# Swapping residues in a nanobody against a bacterial SPASM domain-containing protein

Target sequence: MVLGDPATEYPSLYRHSNLLDHHPVSAVVPVRPGFLKAVKVAVSLDFAVRLDIGQPDPLLIEELLATLDFYLHQPSVGQPIEFFHGTLLGFYHDQPLSLWTVLGEEPQAVRFVADDGVESGYGRLATTDFAPTIEPMADFESLLDRVLATAQECRNCEFLHSCSGYFKWPLADYDCAGVKRVFGQVRTAALDLRRDIEAARA

Starting nanobody, numbered sequentially along the chain: EVQLVESGGGLVQPGGSLRLSCTASGMFSGAIAMGWYRQAPGNQRELAATIFRGGFKIYADSVKGRFTISRDKNTVYLQMNSLKPEDTAVYYCHLSLFSSGSTSTSYWGQGTQVTVSS

In silico complex, binder last:
């Protein structure tokens, strides 16, 4: 189930909660101002959540950090909140999964259908009037190589293997300072949890 | 304060089955992980199984295929099948939650004895 404007559309989750009676259902929540309310309602109704993150500005980074705090401390009846869940497990196991995989947006593995019915392999890459210099790519490695050729920040980024350039697309000059704060808090939580679980062996 | 109440331990013959349960109660119940550790006499306490929010599960190699962990809100279950004498231990319920920011805090049950003996 996909929300448009989460601040105004979260009530639709109540109308569709009966879908959970038959199989697991995810709510796709766009990261836009006020989205935390939609996440809280989805969680209260036992939806899994997938965040459609984009390239958040500094105010959205603060709301995203508040959402992470909610995820870490909310009640135990839970479905995943992706971005956070898959990234946490990747750090926990010291086997990071690409954020493209975590969010189900790998170009060669996933097909996307826009609101007008047009199909693509690019998801968030297809949602902008992106410059024609971005050719359709056949595989993930070509996408990463292009990002690394143009974004020095990624070449020196401690989160490169978790992110795989996700936040440098479509605007390659996006400042990753905010999303690095989010990755850092998820990593701290994962490592502290791993230490706690392993230390309990004493 | 979180309290953990365990049940389901006992004496069973080799090849038998037991089902452990543990309910977390108290002021806060939002555990990120719940699970079971065990400690045989003279040994270190070791993880048997844990289940994360969202259903991801971790098993010790020694119990894979024989033990099944499950969770319903604040209650965690351990179904132990094909029990062996080496499964004899005190089984402790364990709960991890994030108490502040990214810092995890552990809570422990009092333990329940499982004895596998002919």
């Amino acid at each position: 189930m996909v929300l448009g404007d989460p601040a105004t559309e979260y009530p639709s989750l109540y109308r569709h909660s009966n879908l959970l009676d038959h199989h697991p259902v995810s709510a796709v929540v766009p990261v836009r101002p006020g989205f935390l309310k939609a996440v809280k309602v989805a969680v209260s109704l036992d939806f899994a959540v997938r965040l459609d993150i984009g390239q958040p500005d500094p105010l959205l980074i603060e709301e995203l950090l508040a959402t992470l705090d909610f995820y870490l401390h909310q009640p135990s009846v839970g479905q995943p909140i992706e971005f956070f869940h898959g990234t946490l497990l990747g750090f926990y196991h010291d086997q990071p999964l690409s954020l493209w995989t975590v969010l189900g947006e790998e170009p060669q593995a996933v097909r996307f259908v826009a609101d007008d019915g047009v199909e693509s392999g690019y998801g968030r890459l297809a949602t902008t009037d992106f410059a024609p210099t971005i050719e359709p790519m056949a595989d993930f490695e070509s996408l990463l190589d292009r990002v690394l050729a143009t974004a020095q920040e990624c070449r020196n980024c401690e989160f490169l293997h978790s992110c795989s350039g996700y936040f440098k697309w479509p605007l390659a000059d996006y400042d990753c300072a905010g999303v690095k704060r989010v990755f850092g808090q998820v990593r701290t939580a994962a490592l502290d949890l791993r230490r706690d679980i392993e230390a309990a062996r004493a | 304060e979180v309290q953990l109440v365990e049940s389901g331990g006992g004496l069973v013959q080799p090849g038998g089955s037991l089902r452990l349960s543990c309910t977390a109660s108290g002021m806060f119940s939002g555990a990120i992980a719940m699970g079971w550790y065990r400690q045989a006499p003279g040994n270190q306490r070791e993880l048997a199984a844990t289940i994360f929010r969202g259903g991801f599960k971790i098993y010790a190699d020694s119990v894979k295929g024989r033990f099944t962990i499950s969770r319903d809100k604040n209650t965690v279950y351990l179904q132990m099948n094909s029990l062996k004498p080496e499964d004899t231990a005190v089984y402790y319920c364990h709960l991890s939650l994030f108490s502040s920011g990214s810092t995890s805090t552990s809570y422990w049950g009092q333990g329940t004895q499982v004895t596998v003996s002919s």

Every structure and binding outcome here came from a prediction model, and none was measured.

## Round 1: S29→G and R53→G

The binder's S29, in CDR1, grazed target S76. R53, in CDR2, hydrogen-bonded to the backbone of target Y71 and lay against Y71, Q74 and G78.

The variant was expected to bind more weakly than the starting design, which remained the working design. The model could not place it confidently. Losing arginine's long side chain probably mattered more than losing the serine.

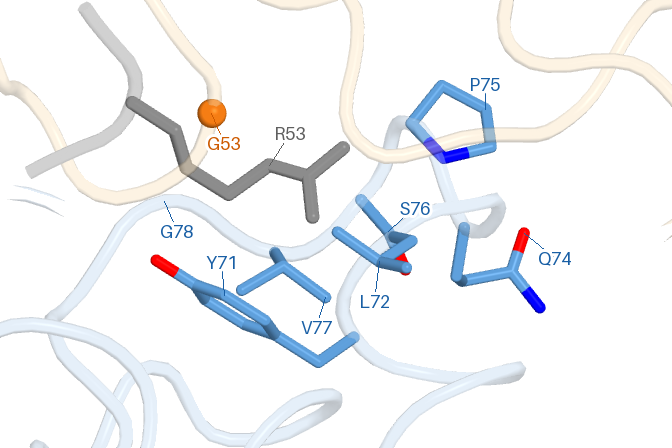
R53→G near target Y71, Q74 and G78, with the old side chain in gray, the new in orange and target residues in blue. These views use one predicted model apiece and draw its polar contacts as dashes; some don't hold up in repeat predictions, and the text doesn't count them.

## Round 2: I58→E and T103→R

I58, in CDR2, rested against target Y92 and H93, while T103, in CDR3, brushed target D192.

With these swaps, the binder was predicted to hold the target more firmly, and it became the working design. E58 only skimmed Y92 and H93, and R103 only skimmed D192. An arginine near an aspartate might offer charge attraction, but the contacts did not explain the gain.

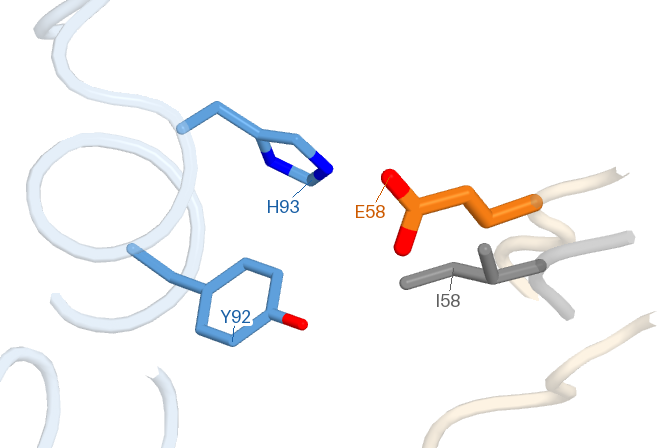
I58→E beside target Y92 and H93.

## Round 3: G54→R and S99→H

G54, in CDR2, lightly touched target P80 and H85. S99, in CDR3, did the same with target H73.

The computed verdict was sharply reduced binding, so both swaps were dropped. No reliable pose emerged. Arginine may have been too bulky for the glycine's space, though the histidine could also have contributed.

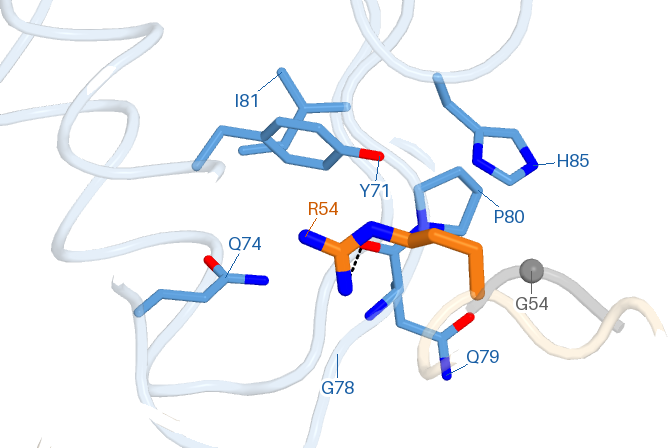
G54→R near target G78, P80 and H85.

## Round 4: G101→T and S104→R

In CDR3, the backbone of G101 hydrogen-bonded to target H73. S104 hydrogen-bonded to target D192 and D196 and sat against L193.

Built from the working design, this variant was predicted to be much the weaker binder and was discarded. Its placement was uncertain. Arginine might seem suited to two aspartates, but serine's close fit probably left little room. Threonine may also have strained the loop at 101.

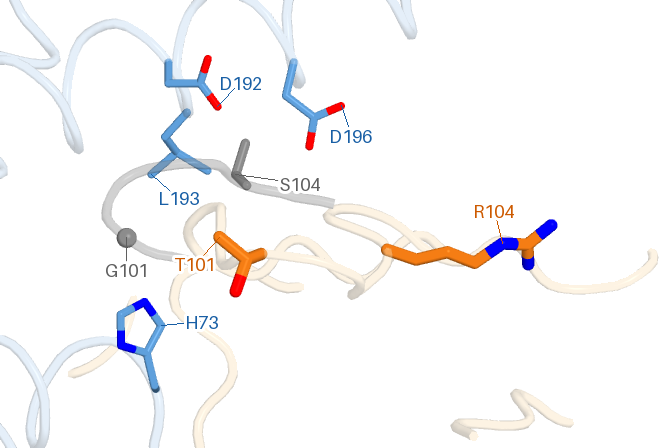
S104→R and G101→T laid onto the earlier pose, by target H73, D192, L193 and D196.

## Round 5: G30→D and G101→L

G30, in CDR1, shared a backbone hydrogen bond with target P75, and G101 had its bond to target H73.

The variant was expected to bind far more weakly than the working design and was set aside, with no convincing pose. Both replacements of G101 had now accompanied large losses, suggesting that the loop needed glycine's flexibility, though neither was tested alone.

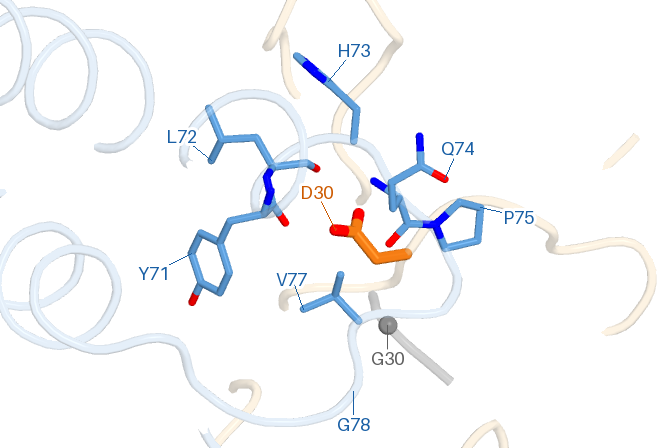
G30→D laid onto the earlier pose, near target Q74 and P75.

## Round 6: S102→T and S104→T

In CDR3, S102 hydrogen-bonded to the backbone of target Q185 and leaned on T188 and A189. S104 bonded to target D192 and D196.

With two threonines, the binder held the target more firmly in the model and became the working design. T102 traded its hydrogen bond for packing against Q185. T104 kept its bonds to D192 and still touched L193 and D196, but lost the bond to D196. Elsewhere, E58 gained a bond to target Y92. The added methyl groups plausibly fitted the helix surface more snugly.

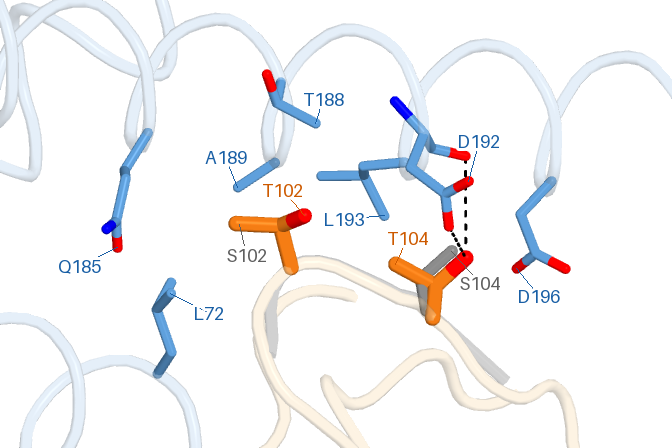
S102→T and S104→T along target Q185, T188, A189, D192, L193 and D196.

## Round 7: E58→I and S99→P

E58 had its hydrogen bond to target Y92, and S99 grazed target H73.

The predicted verdict was reduced binding, and neither swap was kept. I58 again lay against Y92 and H93, while P99 still only grazed H73. The lost hydrogen bond could explain the drop, as could proline's constraint on the loop.

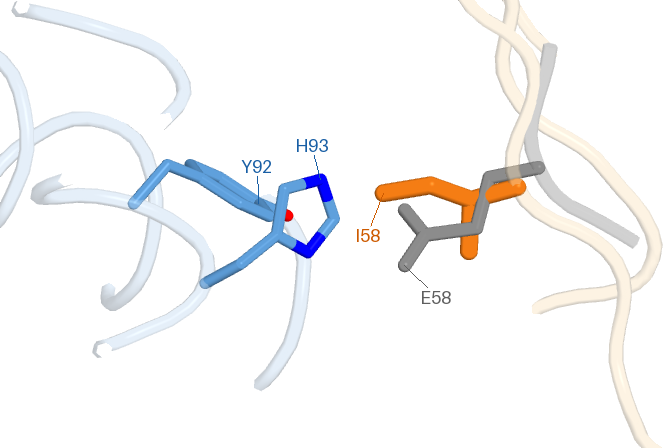
E58→I next to target Y92 and H93.

## Round 8: F98→P and S99→G

The ring of F98, in CDR3, nestled among target L72, L88, A189 and L193. S99 made only glancing contact with target H73.

Against the working design, this variant was by far the weaker predicted binder and was dropped. The model found no dependable pose. Proline probably could not fill that hydrophobic patch, and both swaps may have reshaped the loop.

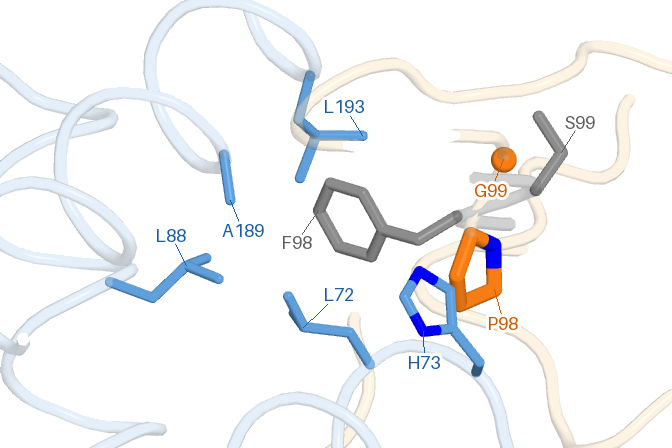
F98→P and S99→G laid onto the earlier pose, near target L72, H73, L88, A189 and L193.

## Round 9: F98→L and T102→S

F98 covered the same hydrophobic patch, and T102 rested on target Q185, T188 and A189.

Much weaker binding was expected, so the working design stood. The variant could not be placed with confidence. Earlier designs had docked with S102, which made leucine the likelier cause: it is hydrophobic but lacks the broad ring.

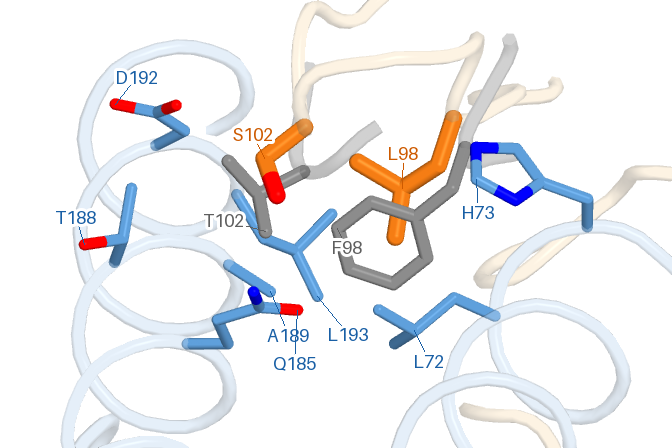
F98→L and T102→S by target L72, Q185, T188, A189 and L193.

## Round 10: G54→R and F98→I

G54 brushed target G78, P80 and H85, while F98 sat among the target's leucines.

With these swaps, the modelled hold was far less firm, and both were discarded. The pose was again uncertain. Both positions had featured in earlier large losses, so crowding at 54 and a missing ring at 98 were each plausible.

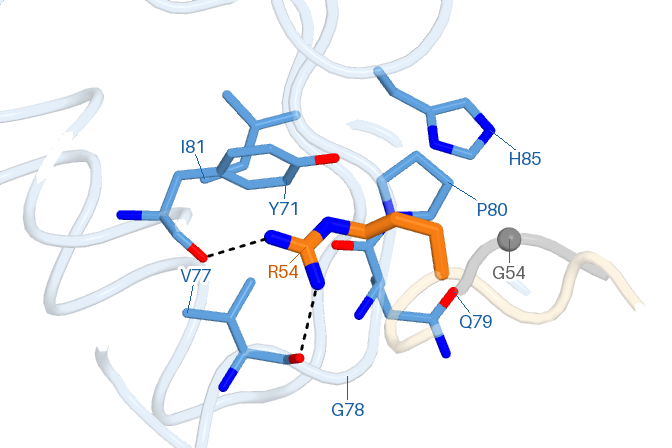
G54→R near target G78, Q79, P80 and H85.

## Round 11: S29→Y and F56→Y

S29 skimmed the target loop from P75 to G78. F56, in CDR2, lay against target L89 and H93.

The computed verdict was essentially unchanged binding, and the working design stayed. Y29 settled against S76, and Y56 kept its contacts while adding a hydrogen bond to H93. That bond may only have replaced one to water.

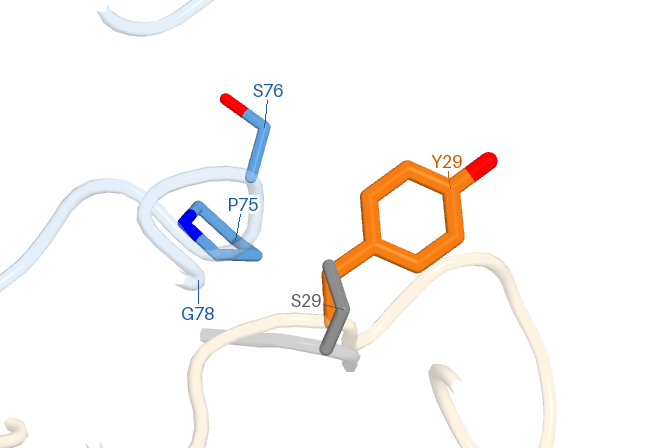
S29→Y beside target P75, S76 and G78.

## Round 12: S29→Y and T102→V

S29 lightly touched the same target loop, and T102 leaned on target Q185, T188 and A189.

This variant was predicted to be neither stronger nor weaker than the working design and was not adopted. Y29 again met S76, and V102 kept threonine's partners. Since valine has a similar shape, the hydroxyl at 102 seemed dispensable.

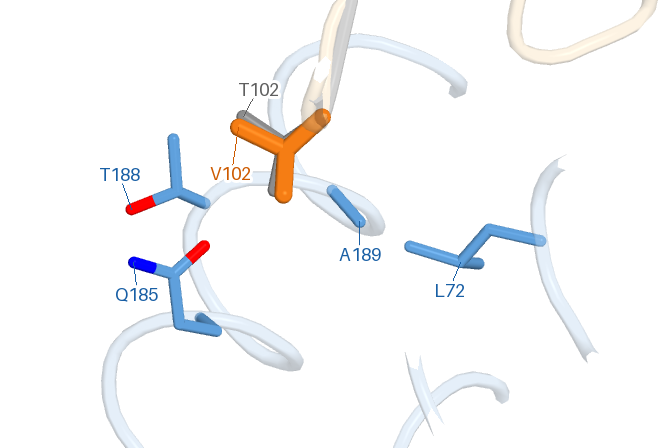
T102→V against target Q185, T188 and A189.

## Round 13: H94→Y and S100→Y

At the base of CDR3, H94 grazed target D196 and A200. Farther along, S100 grazed target H73.

Binding was expected to be on par with the working design, which stayed. Y94 reached target I197, while Y100 remained peripheral. T104 gained contacts, but F52 lost touch with target L193 and I197, and framework R45 lost its bond to target A200. Gains and losses may have cancelled.

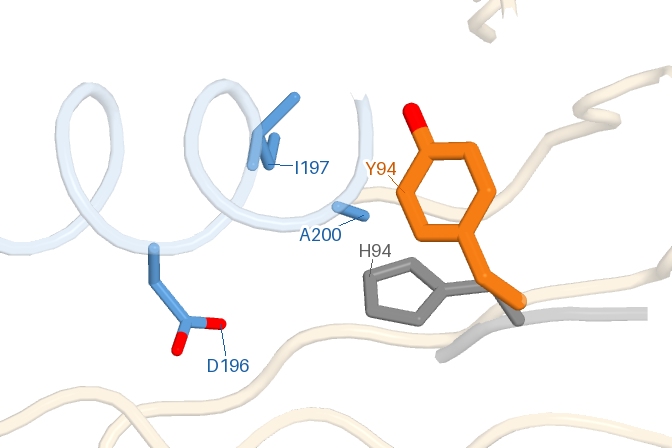
H94→Y near target D196, I197 and A200.

## Round 14: G30→H and F56→Y

G30 had its backbone bond to target P75, and F56 rested on target L89 and H93.

With these swaps, the binder was predicted to hold about as firmly, and neither was carried forward. H30 lay against P75 in place of the bond, Y56 again bonded to H93, and R53 lost contact with target Q79. Glycine was apparently not essential at 30.

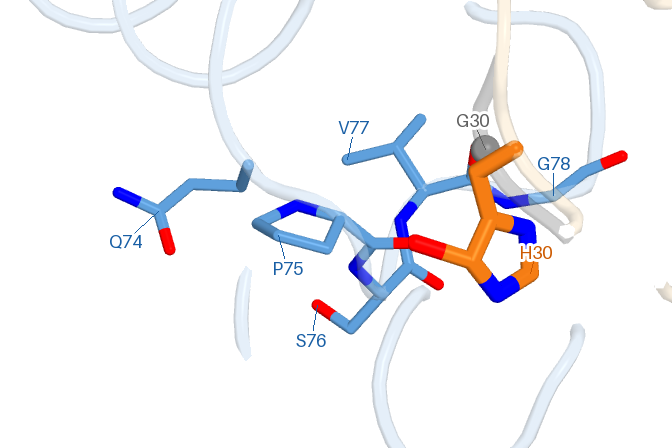
G30→H by target Q74, P75 and S76.

## Round 15: F52→M and S96→D

F52, in CDR2, spanned target L89, Y92, L193 and I197. S96, in CDR3, hydrogen-bonded to target D196.

The predicted verdict was greatly reduced binding, with no trustworthy pose, and the pair was dropped. Aspartate at 96 probably repelled D196, and flexible methionine may have been a poor substitute for a flat ring.

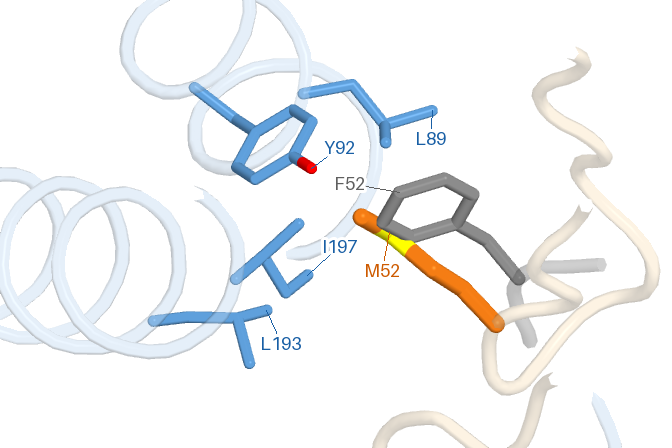
F52→M among target L89, Y92, L193 and I197.

## Round 16: A31→L and F56→I

A31, in CDR1, had no steady contact with the target. F56 touched target L89 and H93.

This variant was the stronger predicted binder and replaced the working design. L31 reached target V77, and I56 kept only L89. The binder's F28 gained packing and a backbone bond with target S76, while G30's backbone bond moved from target P75 to Q74. R53 stopped packing against V77, and E58 bonded to target H93 instead of Y92. A better-seated CDR1 may explain the gain, though neither swap was isolated.

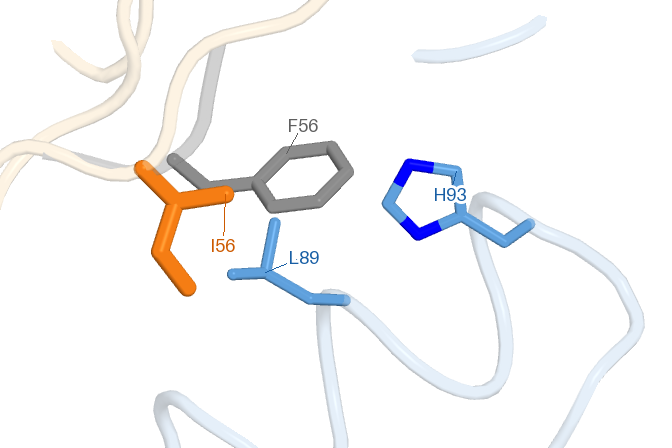
F56→I beside target L89 and H93.

## Round 17: R53→K and I56→F

R53 hydrogen-bonded to the backbones of target Y71 and V77, bonded through its own backbone to H85, and lay along G78 to P80. I56 touched target L89.

The variant was expected to bind far more weakly and was set aside. K53 kept only the Y71 bond and touched Q74, while F56 met H93 rather than L89. F28 lost its bond to S76, and E58 switched back to Y92. Since F56 had been tolerated earlier, lysine was the likelier cause, lacking arginine's flat, multi-donor tip.

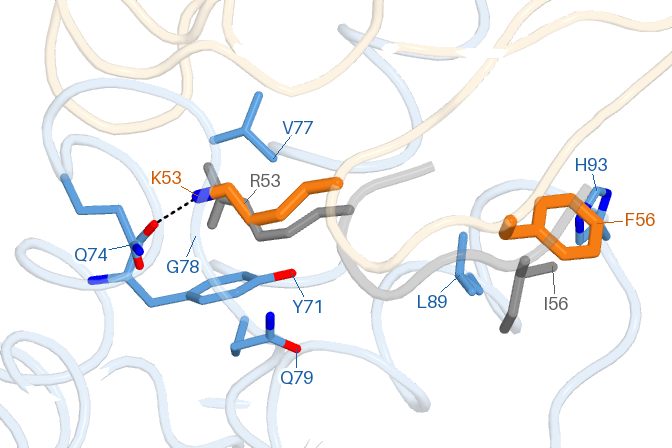
R53→K and I56→F near target Y71, Q74, V77, L89 and H93.

## Round 18: F52→S and S100→P

F52 rested on target L89, Y92 and L193, and S100 brushed target H73.

With these swaps, the predicted hold was much less firm, and the working design stood. No confident placement emerged. Serine probably left the hydrophobic surface uncovered, and proline may have distorted CDR3.

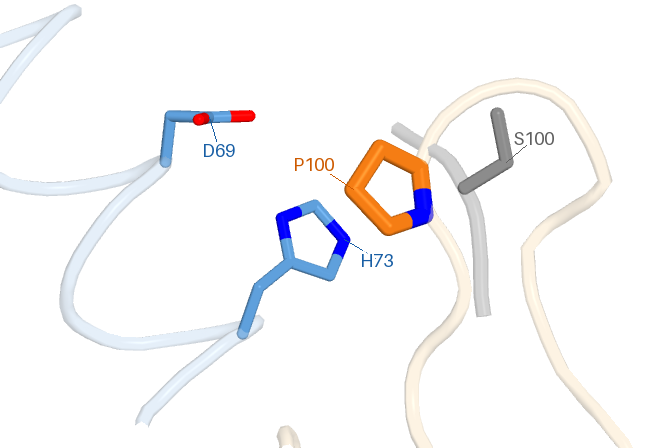
S100→P laid onto the earlier pose, near target D69 and H73.

## The final design

The best design came from round 16 and carried A31→L, F56→I, I58→E, S102→T, T103→R and S104→T. It had a confidently modelled interface and was predicted to bind far better than the start.

Final sequence: EVQLVESGGGLVQPGGSLRLSCTASGMFSGLIAMGWYRQAPGNQRELAATIFRGGIKEYADSVKGRFTISRDKNTVYLQMNSLKPEDTAVYYCHLSLFSSGTRTTSYWGQGTQVTVSS

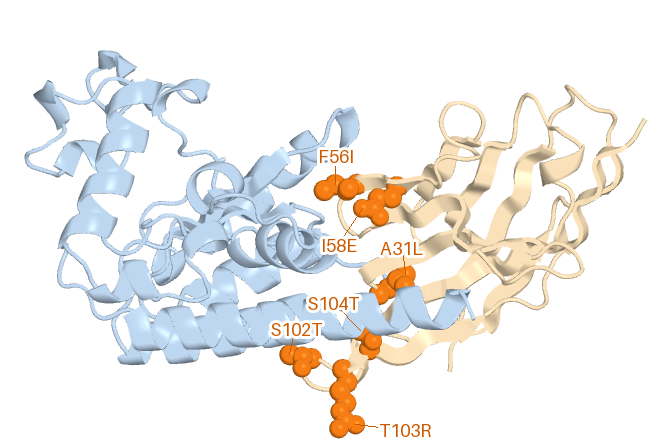
The final complex, with the target in pale blue, the binder in pale orange and side chains that differ from the start as orange spheres.

## What this target wants

Because swaps came in pairs, these preferences are inferences. The predictions favor phenylalanines at binder positions 52 and 98, covering the hydrophobic helix surface formed by target L72, L88, L89, Y92, A189 and L193. They also favor arginine at 53, reaching target Y71 and the V77 to P80 loop.

Facing target D192 and D196, the favored residues were small and carried hydroxyls: S96, T104 and S106. Threonine or valine suited 102. The best design also set aliphatic L31 and I56 against target V77 and L89, and polar E58 beside H93, while framework Y37, R45 and W108 held the helix end around target A200.

The predictions argue against shrinking either phenylalanine, replacing R53 even with lysine, or putting an acid at 96 or arginine at 104. Glycine looked safest at 54 and 101, and serine at 99. Extra aromatic bulk at 29, 30, 94 and 100 was tolerated but brought no predicted gain.